An arginine on a strand of the target, a DUF3617 family protein from Halomonas, marked one end of the site, which ran across several strands to a phenylalanine on a helix and the neighbouring loops. The binder was a nanobody, numbered here sequentially along its chain rather than by an antibody scheme.

Target sequence: MSRKTVLEVAAIMAMMGMAPVGWASGIPEQFLGFWEKQESCSKALTFGMPDTGLIIREASIMGYEQPCDLKTILASGETTLHATFSCHFPDGSEDIDYQFEKSTQGKLQYHTEGFDSDPLVRCES

Starting nanobody: QVQLVESGGGLVQAGGSLRLSCAASGFTGEIYMMAWYRQAPGKEREWVAAIFVKPDSIKYADSVKGRFTISRDNAKNTVYLQMNSLKPEDTAVYYCYVFGYDSYWGQGTQVTVSA

Backbone model:
């Protein structure tokens, strides 16, 4: 059985009665995929590696040669996600906060300290 | 289901060699990265060596360059770590890592290098 890490998720509910995300085990489906700038999708898929985009899976993400494992979902909504990842570098690991947002047209942007992505599309693979 | 089966760890004297193997099975779509990580007592887990599937790129941590060699056998979905000129500071639990459908970690294999 492949292991999906069962993540303990603690999310602070909005006062409007929304259920906490604390019993969800991973990144919600609407964020999953191979995300890249539209003009770069063919190149990124051919190389199997995003450039400024991300591969987003249920419990992990991959940037350009940068794997990260999901650590904590801090807040989750229908079009937004704020989570901390343990990102693995040569000689160490660092926790990095990611903020994801989706447009109504299905494009994704993400933000970290020091970087804001362009709008990304889900590349067909 | 994806399975990572590690082997090859053990006790070795400084200056010696070990070869670690990790067989990945379960055929869960594309594999983007295969790697070895390690964690010494009291330290954070660190990237040792990685193969990125395309454009077939290999990277090493500075602390192991010239001593360790990562390789893979595509027909068997197996990744290897040849560790030469081992030093006591290489003592750690070594983990196999695969990024594909999701990320997967092996249970780890102990490498102990005695003076």
């Amino acid at each position: 059985m492949s292991r999906k890490t069962v993540l303990e998720v603690a999310a602070i509910m909005a006062m409007m009665g929304m259920a906490p995300v604390g019993w969800a085990s991973g990144i919600p489906e609407q964020f999953l995929g191979f995300w890249e700038k539209q003009e770069s999708c063919s190149k990124a898929l051919t190389f199997g590696m995003p450039d400024t985009g991300l591969i987003i899976r249920e419990a992990s993400i991959m940037g350009y040669e940068q794997p990260c494992d999901l650590k904590t979902i801090l807040a989750s909504g229908e079009t937004t996600l704020h989570a901390t990842f343990s990102c693995h570098f040569p000689d160490g690991s660092e926790d990095i906060d990611y903020q994801f947002e989706k447009s109504t047209q299905g494009k994704l942007q993400y933000h970290t300290e020091g970087f804001d992505s362009d709008p990304l599309v889900r590349c067909e693979s | 289901q994806v399975q990572l089966v590690e082997s090859g760890g053990g006790l070795v004297q400084a200056g010696g060699s070990l070869r670690l193997s990790c067989a990945a099975s379960g055929f869960t779509g594309e594999i983007y990265m295969m790697a070895w990580y390690r964690q010494a007592p009291g330290k954070e887990r660190e990237w040792v060596a990685a193969i990125f599937v395309k454009p077939d790129s290999i990277k090493y941590a500075d602390s192991v360059k010239g001593r360790f060699t990562i390789s893979r056998d595509n027909a068997k979905n197996t990744v290897y770590l040849q560790m030469n000129s081992l030093k006591p500071e290489d003592t750690a639990v070594y983990y196999c890592y695969v990024f594909g459908y999701d990320s997967y970690w092996g249970q780890g294999t102990q490498v102990t290098v005695s003076a």

Every structure and binding effect described here was computed, not measured.

In the starting model, the nanobody's CDR3 lay against the target's Arg57 and Ser60, CDR1 covered a largely nonpolar patch including Ile55 and Met62, and CDR2 reached Phe47, Met49 and Glu65. Framework aromatics met the target's His88, Phe89 and Pro90.

The first candidate had arginine in place of Tyr101 and histidine in place of Asp102, both in CDR3, and their predicted effect was to reduce binding. Tyr101 had bonded through its backbone to the target's Arg57, while Asp102 hydrogen-bonded to the target's Ala59 and Ser60. The variant could not be placed reliably. Adding positive charge and removing a carboxylate beside an arginine may have been unfavorable, but the edits could not be separated.

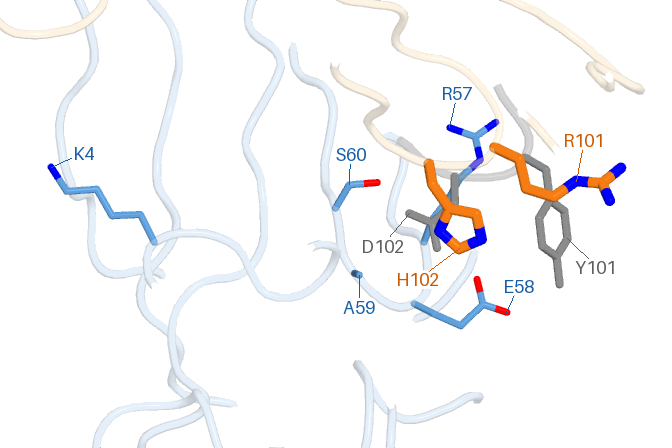
Arginine in place of Tyr101 and histidine in place of Asp102, with old side chains gray, new ones orange, and target residues including Arg57, Glu58 and Ser60 blue. Only one of the repeated predictions is pictured each time, with dashes for its possible hydrogen bonds; the discussion ignores those that don't recur across predictions.

With tryptophan in place of Tyr32 in CDR1 and leucine in place of Gly100 in CDR3, the nanobody was computed to bind less well than the starting design. Tyr32 had rested on the target's Phe34, Gly48 and Ile55, and Gly100 had bonded through its backbone to the target's Arg57. No convincing complex emerged. Both edits added bulk, so crowding was a plausible cause.

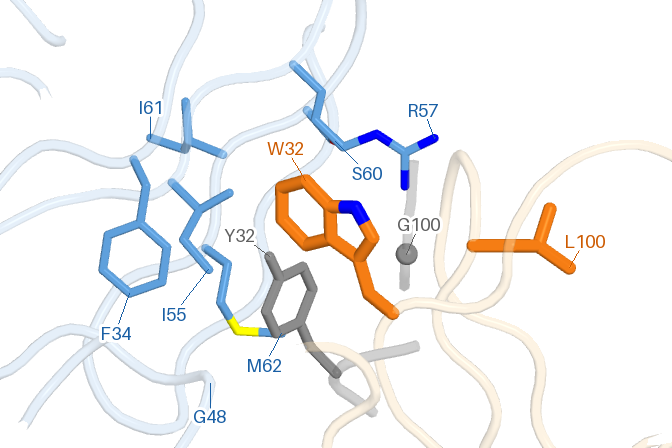
Tryptophan in place of Tyr32 and leucine in place of Gly100, near the target's Phe34, Ile55 and Arg57.

Phenylalanine in place of Tyr32, together with leucine in place of Tyr101, decreased the predicted affinity. The first edit removed only a hydroxyl beside the target's Phe34 and Ile55, and the second changed a residue that held the target's Arg57 by its backbone. The binding mode became uncertain, which the earlier contacts did not explain.

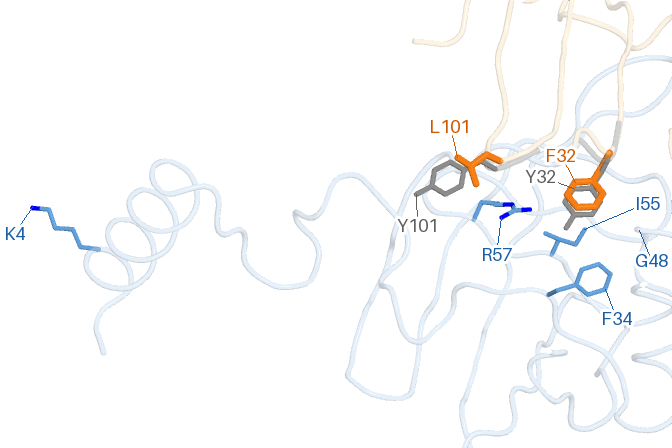
Phenylalanine in place of Tyr32 and leucine in place of Tyr101, with the target's Phe34, Ile55 and Arg57.

Once tyrosine was introduced in place of Phe52 in CDR2, the modelled interaction persisted essentially unaltered. The new ring lay against the target's Met49 and Glu65 as the old one had, and its hydroxyl found no evident partner. Phenylalanine stayed.

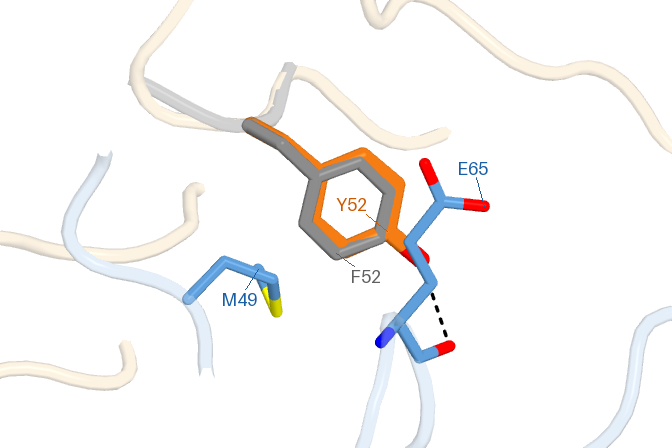
Tyrosine in place of Phe52, beside the target's Met49 and Glu65.

What leucine in place of Phe52 did to predicted binding was to reduce it. The contacts with the target's Met49 and Glu65 gave way to an uncertain placement of the whole nanobody. Since tyrosine had been tolerated, the position probably needed a broad, flat ring, which lies well against methionine, and greasiness alone was not enough.

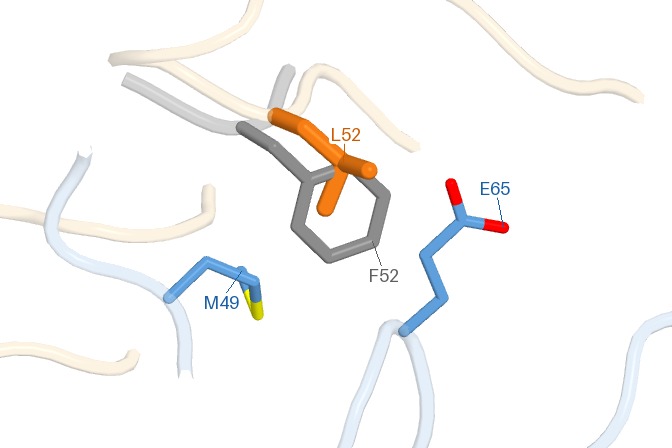
Leucine in place of Phe52, beside the target's Met49 and Glu65.

The candidate carrying valine in place of Met33 in CDR1 and threonine in place of Phe99 in CDR3 compared unfavorably with the starting design in the calculation. Met33 had reached the target's Met62 and Pro67, and Phe99 had covered its Ile55, Arg57, Ser60, Ile61 and Met62. No dependable arrangement was found, perhaps because short, branched side chains left this central surface unfilled.

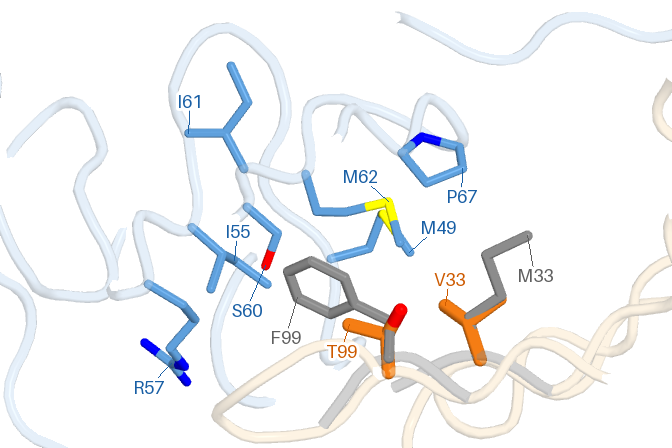
Valine in place of Met33 and threonine in place of Phe99, laid onto the earlier design's pose, with the target's Ile55, Met62 and Pro67.

Alanine in place of Ser103 in CDR3 increased the predicted affinity. The backbone hydrogen bond to the target's Ser60 survived, while the serine's bond to the target's Asp69 disappeared. A hydroxyl has to shed water to make such a bond, and this one may not have repaid the cost. This candidate became the best design so far.

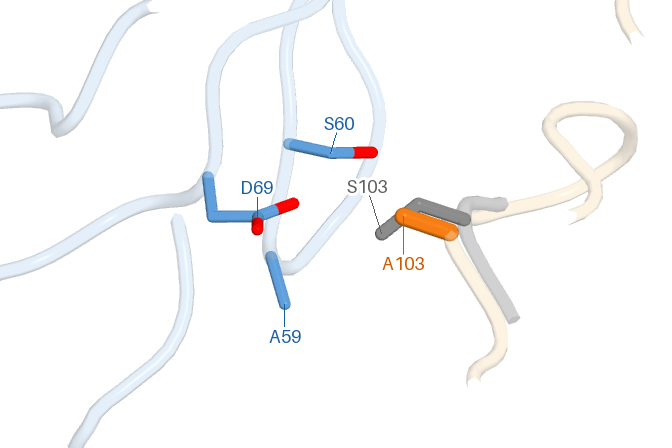
Alanine in place of Ser103, near the target's Ala59, Ser60 and Asp69.

Once leucine was put in place of Tyr32 and isoleucine in place of Pro55 in CDR2, the computed interaction remained about as strong. Leu32 only grazed the target's Gly48, Ile55 and Arg57, whereas the new isoleucine kept proline's contact with the target's Phe47 and also reached Met49. Elsewhere, the nanobody's Trp105 settled against the target's Asp69, and its Asp102 lost a bond to the backbone of the target's Ser60. Gains and losses may have cancelled, and neither edit was kept.

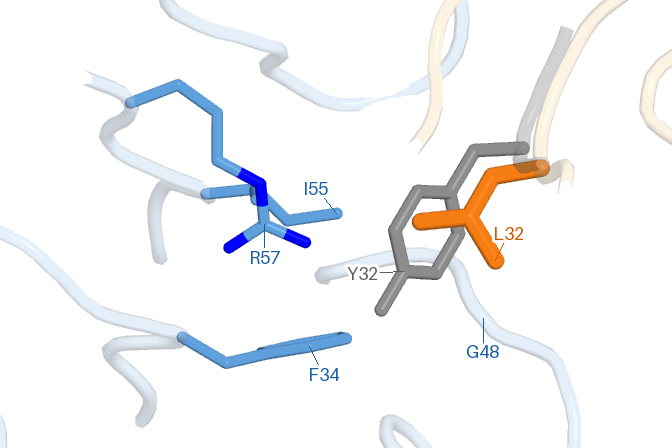
Leucine in place of Tyr32, with the target's Phe34, Gly48, Ile55 and Arg57.

The predicted effect of leucine in place of Phe52 with tyrosine in place of Ser57, both in CDR2, was to reduce binding sharply. Phe52 had lain against the target's Met49 and Glu65, and the serine had hydrogen-bonded to that same glutamate. The complex was no longer well defined. Leucine had already been costly alone, and a bulky tyrosine may have compounded the damage.

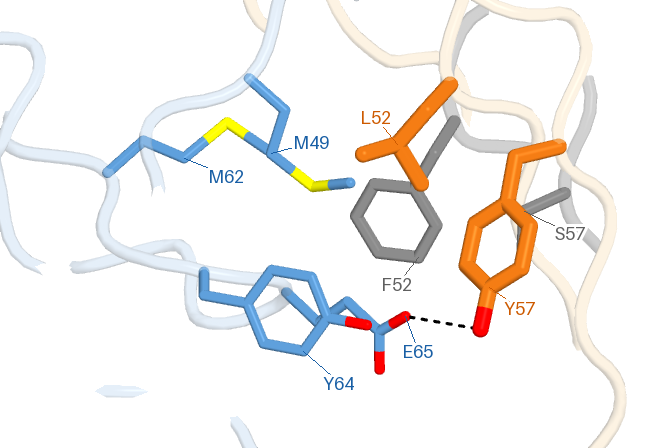
Leucine in place of Phe52 and tyrosine in place of Ser57, near the target's Met49, Met62 and Glu65.

With phenylalanine in place of Pro55 and leucine in place of Phe99, the nanobody was computed to bind far less well than the best design so far. Pro55 had touched the target's Phe47, and Phe99 had spanned its Ile55 and the stretch from Ser60 to Met62. The variant had no trustworthy orientation. Either a ring too large for CDR2 or the ring missing from CDR3 could have been responsible.

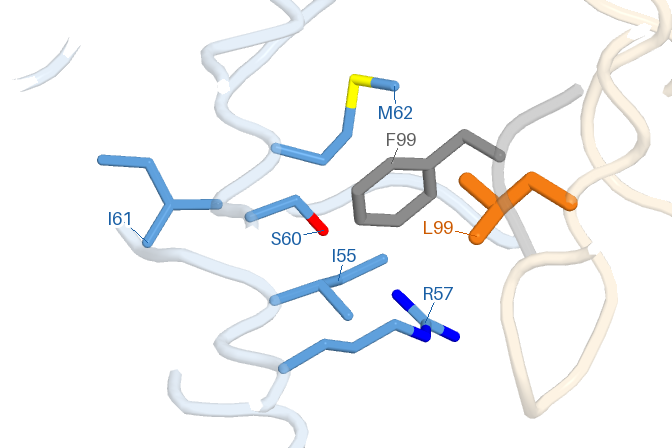
Leucine in place of Phe99, with the target's Ile55, Ser60, Ile61 and Met62.

Glycine in place of Met33, combined with isoleucine in place of Phe99, greatly decreased the predicted affinity, and again the nanobody could not be positioned with confidence. Both original side chains had leaned on the target's Met62, so deleting one and shrinking the other probably stripped much of the cover from that nonpolar patch.

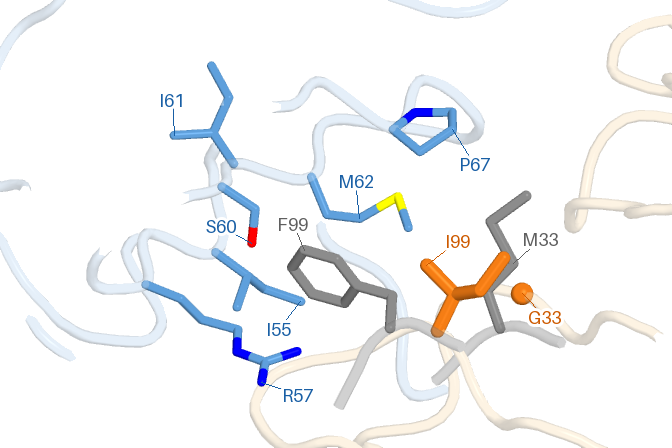
Glycine in place of Met33 and isoleucine in place of Phe99, with the target's Ile55, Met62 and Pro67.

Once isoleucine stood in place of Pro55 and glycine in place of Asp56, the modelled interaction strengthened. The isoleucine still touched the target's Phe47 and now made a backbone-to-backbone hydrogen bond with it, and the nanobody's Tyr32 gained contact with the target's Met62. Position 56 had no lasting contact before or after. Replacing proline frees a backbone amide, and glycine may have let the loop adjust, although neither was tested alone. Both edits were carried forward.

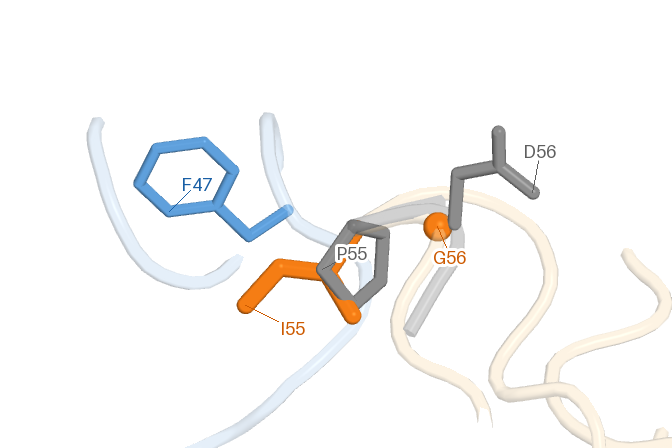
Isoleucine in place of Pro55 and glycine in place of Asp56, beside the target's Phe47.

What arginine in place of Phe52 and asparagine in place of Asp102 did to predicted binding was to cut it severely. Phe52 had been lying on the target's Met49, Met62 and Glu65. Asp102, despite the like charge of the target's Glu58, had bonded to the backbone from Glu58 to Ser60. No credible complex remained. Putting a charge against methionines or weakening a hydrogen-bond acceptor could each have contributed.

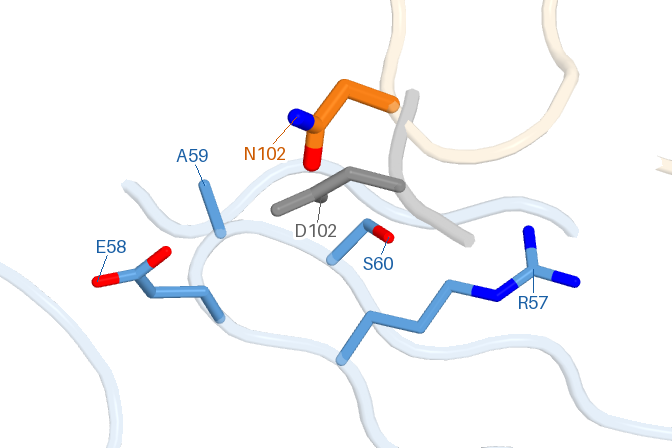
Asparagine in place of Asp102, with the target's Arg57, Glu58, Ala59 and Ser60.

The candidate with only leucine in place of Tyr32 was computed to bind comparably to the best design so far. Tyrosine had contacted the target's Phe34, Gly48, Ile55 and Met62, while leucine merely brushed Gly48, Ile55 and Arg57. Those ring contacts were apparently worth less than they looked. Tyrosine was retained.

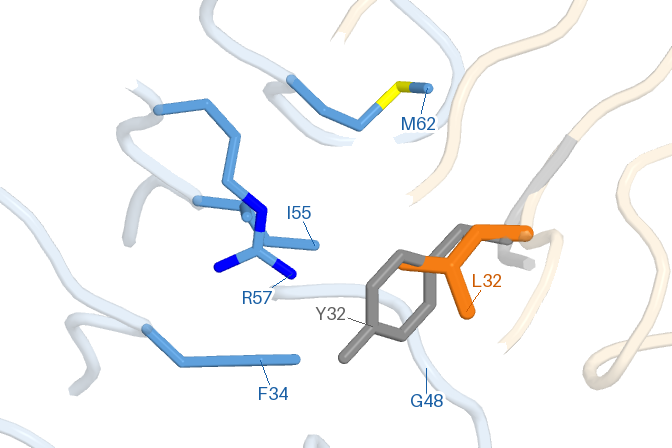
Leucine in place of Tyr32, with the target's Phe34, Gly48, Ile55, Arg57 and Met62.

Proline in place of Phe52, along with leucine in place of Phe99, lowered the predicted affinity steeply. This removed both rings that met the target's Met62, and the model settled on no reliable complex. Proline may also have distorted CDR2.

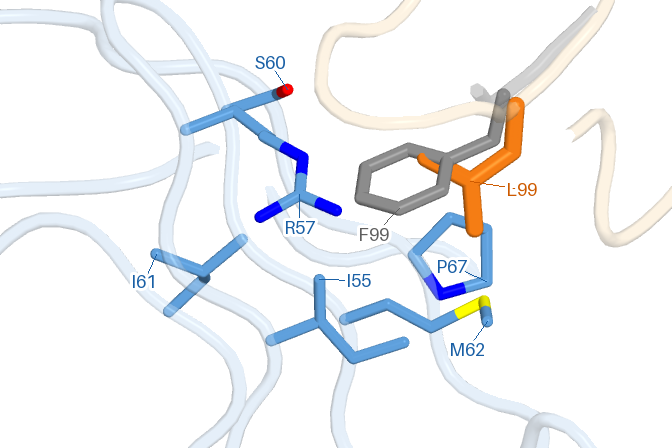
Leucine in place of Phe99, laid onto the earlier design's pose, with the target's Ile55, Ile61 and Met62.

Once isoleucine was introduced in place of Lys54 in CDR2 and serine in place of Ala103, the computed interaction weakened. Isoleucine kept the lysine's contacts with the target's Phe47 and Gly48 but lost its hydrogen bond to the backbone of the target's Leu45. Serine regained its bond to the target's Asp69. Because serine had already fared worse than alanine, the loss could not be pinned on position 54.

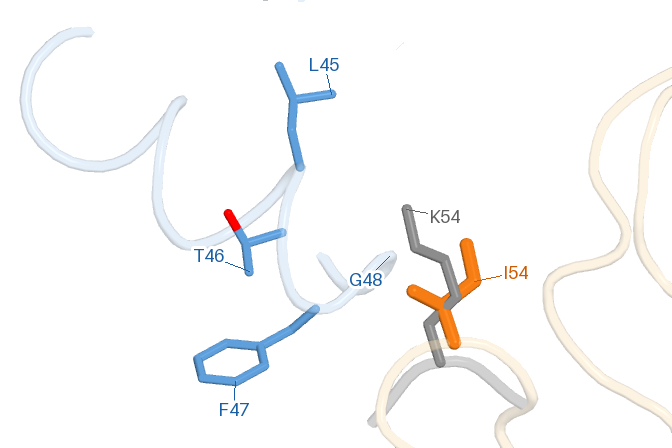
Isoleucine in place of Lys54, near the target's Leu45, Phe47 and Gly48.

The predicted effect of isoleucine in place of Val53 and glycine in place of Lys54 was to improve binding. Position 53 made no steady contact either way, and glycine gave up the bond to the target's Leu45 and scarcely reached Phe47. The nanobody's Ile55 lost its backbone bond to Phe47 but spread onto the target's Met49 and Glu65. Its Tyr32 left the target's Met62, and its Trp47 lost a backbone bond to the target's Asp91. The contacts did not readily explain the gain, though CDR2 may have seated more comfortably. Both edits were kept.

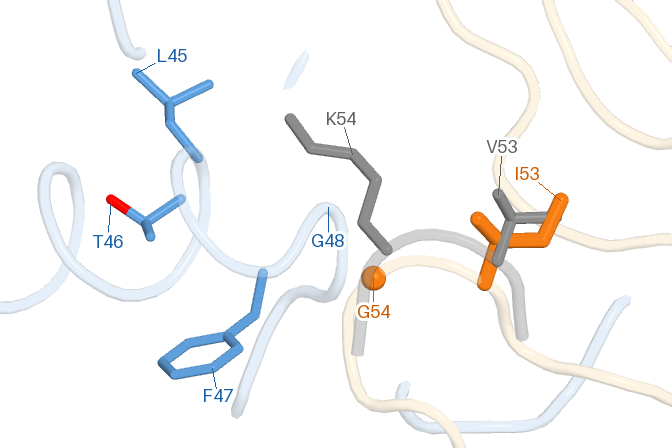
Isoleucine in place of Val53 and glycine in place of Lys54, near the target's Leu45, Phe47 and Gly48.

With glycine in place of Ala103, the nanobody was computed to bind less well than the best design so far. The backbone bond to the target's Ser60 held, but the framework's Tyr37 lost its hydrogen bond to the target's His88. Alanine had now outdone both serine and glycine, suggesting that a small nonpolar side chain steadied CDR3 without the cost of a hydroxyl.

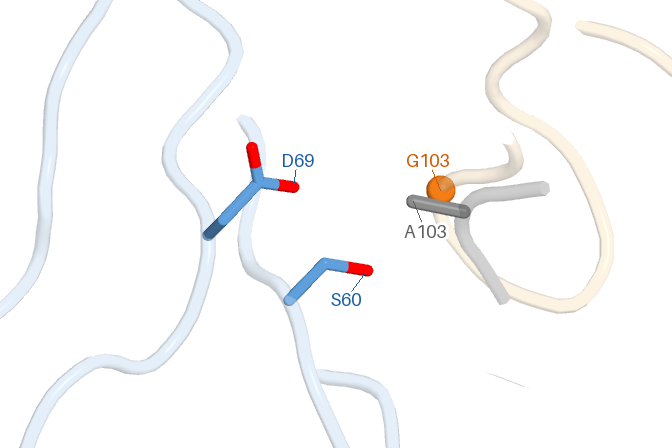
Glycine in place of Ala103, with the target's Ser60 and Asp69.

The best design overall therefore carried Ile53, Gly54, Ile55, Gly56 and Ala103. It was predicted to bind far better than the starting nanobody, with a confidently modelled interface.

Final nanobody: QVQLVESGGGLVQAGGSLRLSCAASGFTGEIYMMAWYRQAPGKEREWVAAIFIGIGSIKYADSVKGRFTISRDNAKNTVYLQMNSLKPEDTAVYYCYVFGYDAYWGQGTQVTVSA

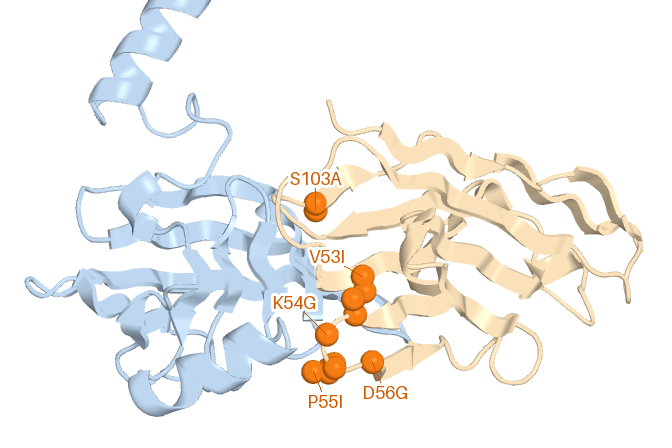
The final complex, with the target pale blue, the nanobody pale orange, and side chains that differ from the start shown as orange spheres.

The predictions favored an interface built around the target's Met62, covered by the nanobody's Met33, Phe52 and Phe99. Position 52 wanted an aromatic ring, either phenylalanine or tyrosine. Every candidate that shrank Met33 or Phe99 fared worse, although those edits always came paired with another. Position 32 was more forgiving and accepted leucine.

Along the target's Arg57 to Ser60, the favored CDR3 kept the backbone bonds of Gly100 and Tyr101, an aspartate at 102 and an alanine at 103. Toward the target's Phe47 and Met49, the preferred CDR2 had an isoleucine at 55 flanked by glycines, with Ser57 and Lys59 meeting the target's Glu65. The framework's Tyr37, Trp47 and Trp105 lay against the target's His88 and its surroundings, but were never varied. The predictions argued against losing the central rings, against serine or glycine at 103 and, less firmly, against added bulk or positive charge in CDR3 beside the target's Arg57.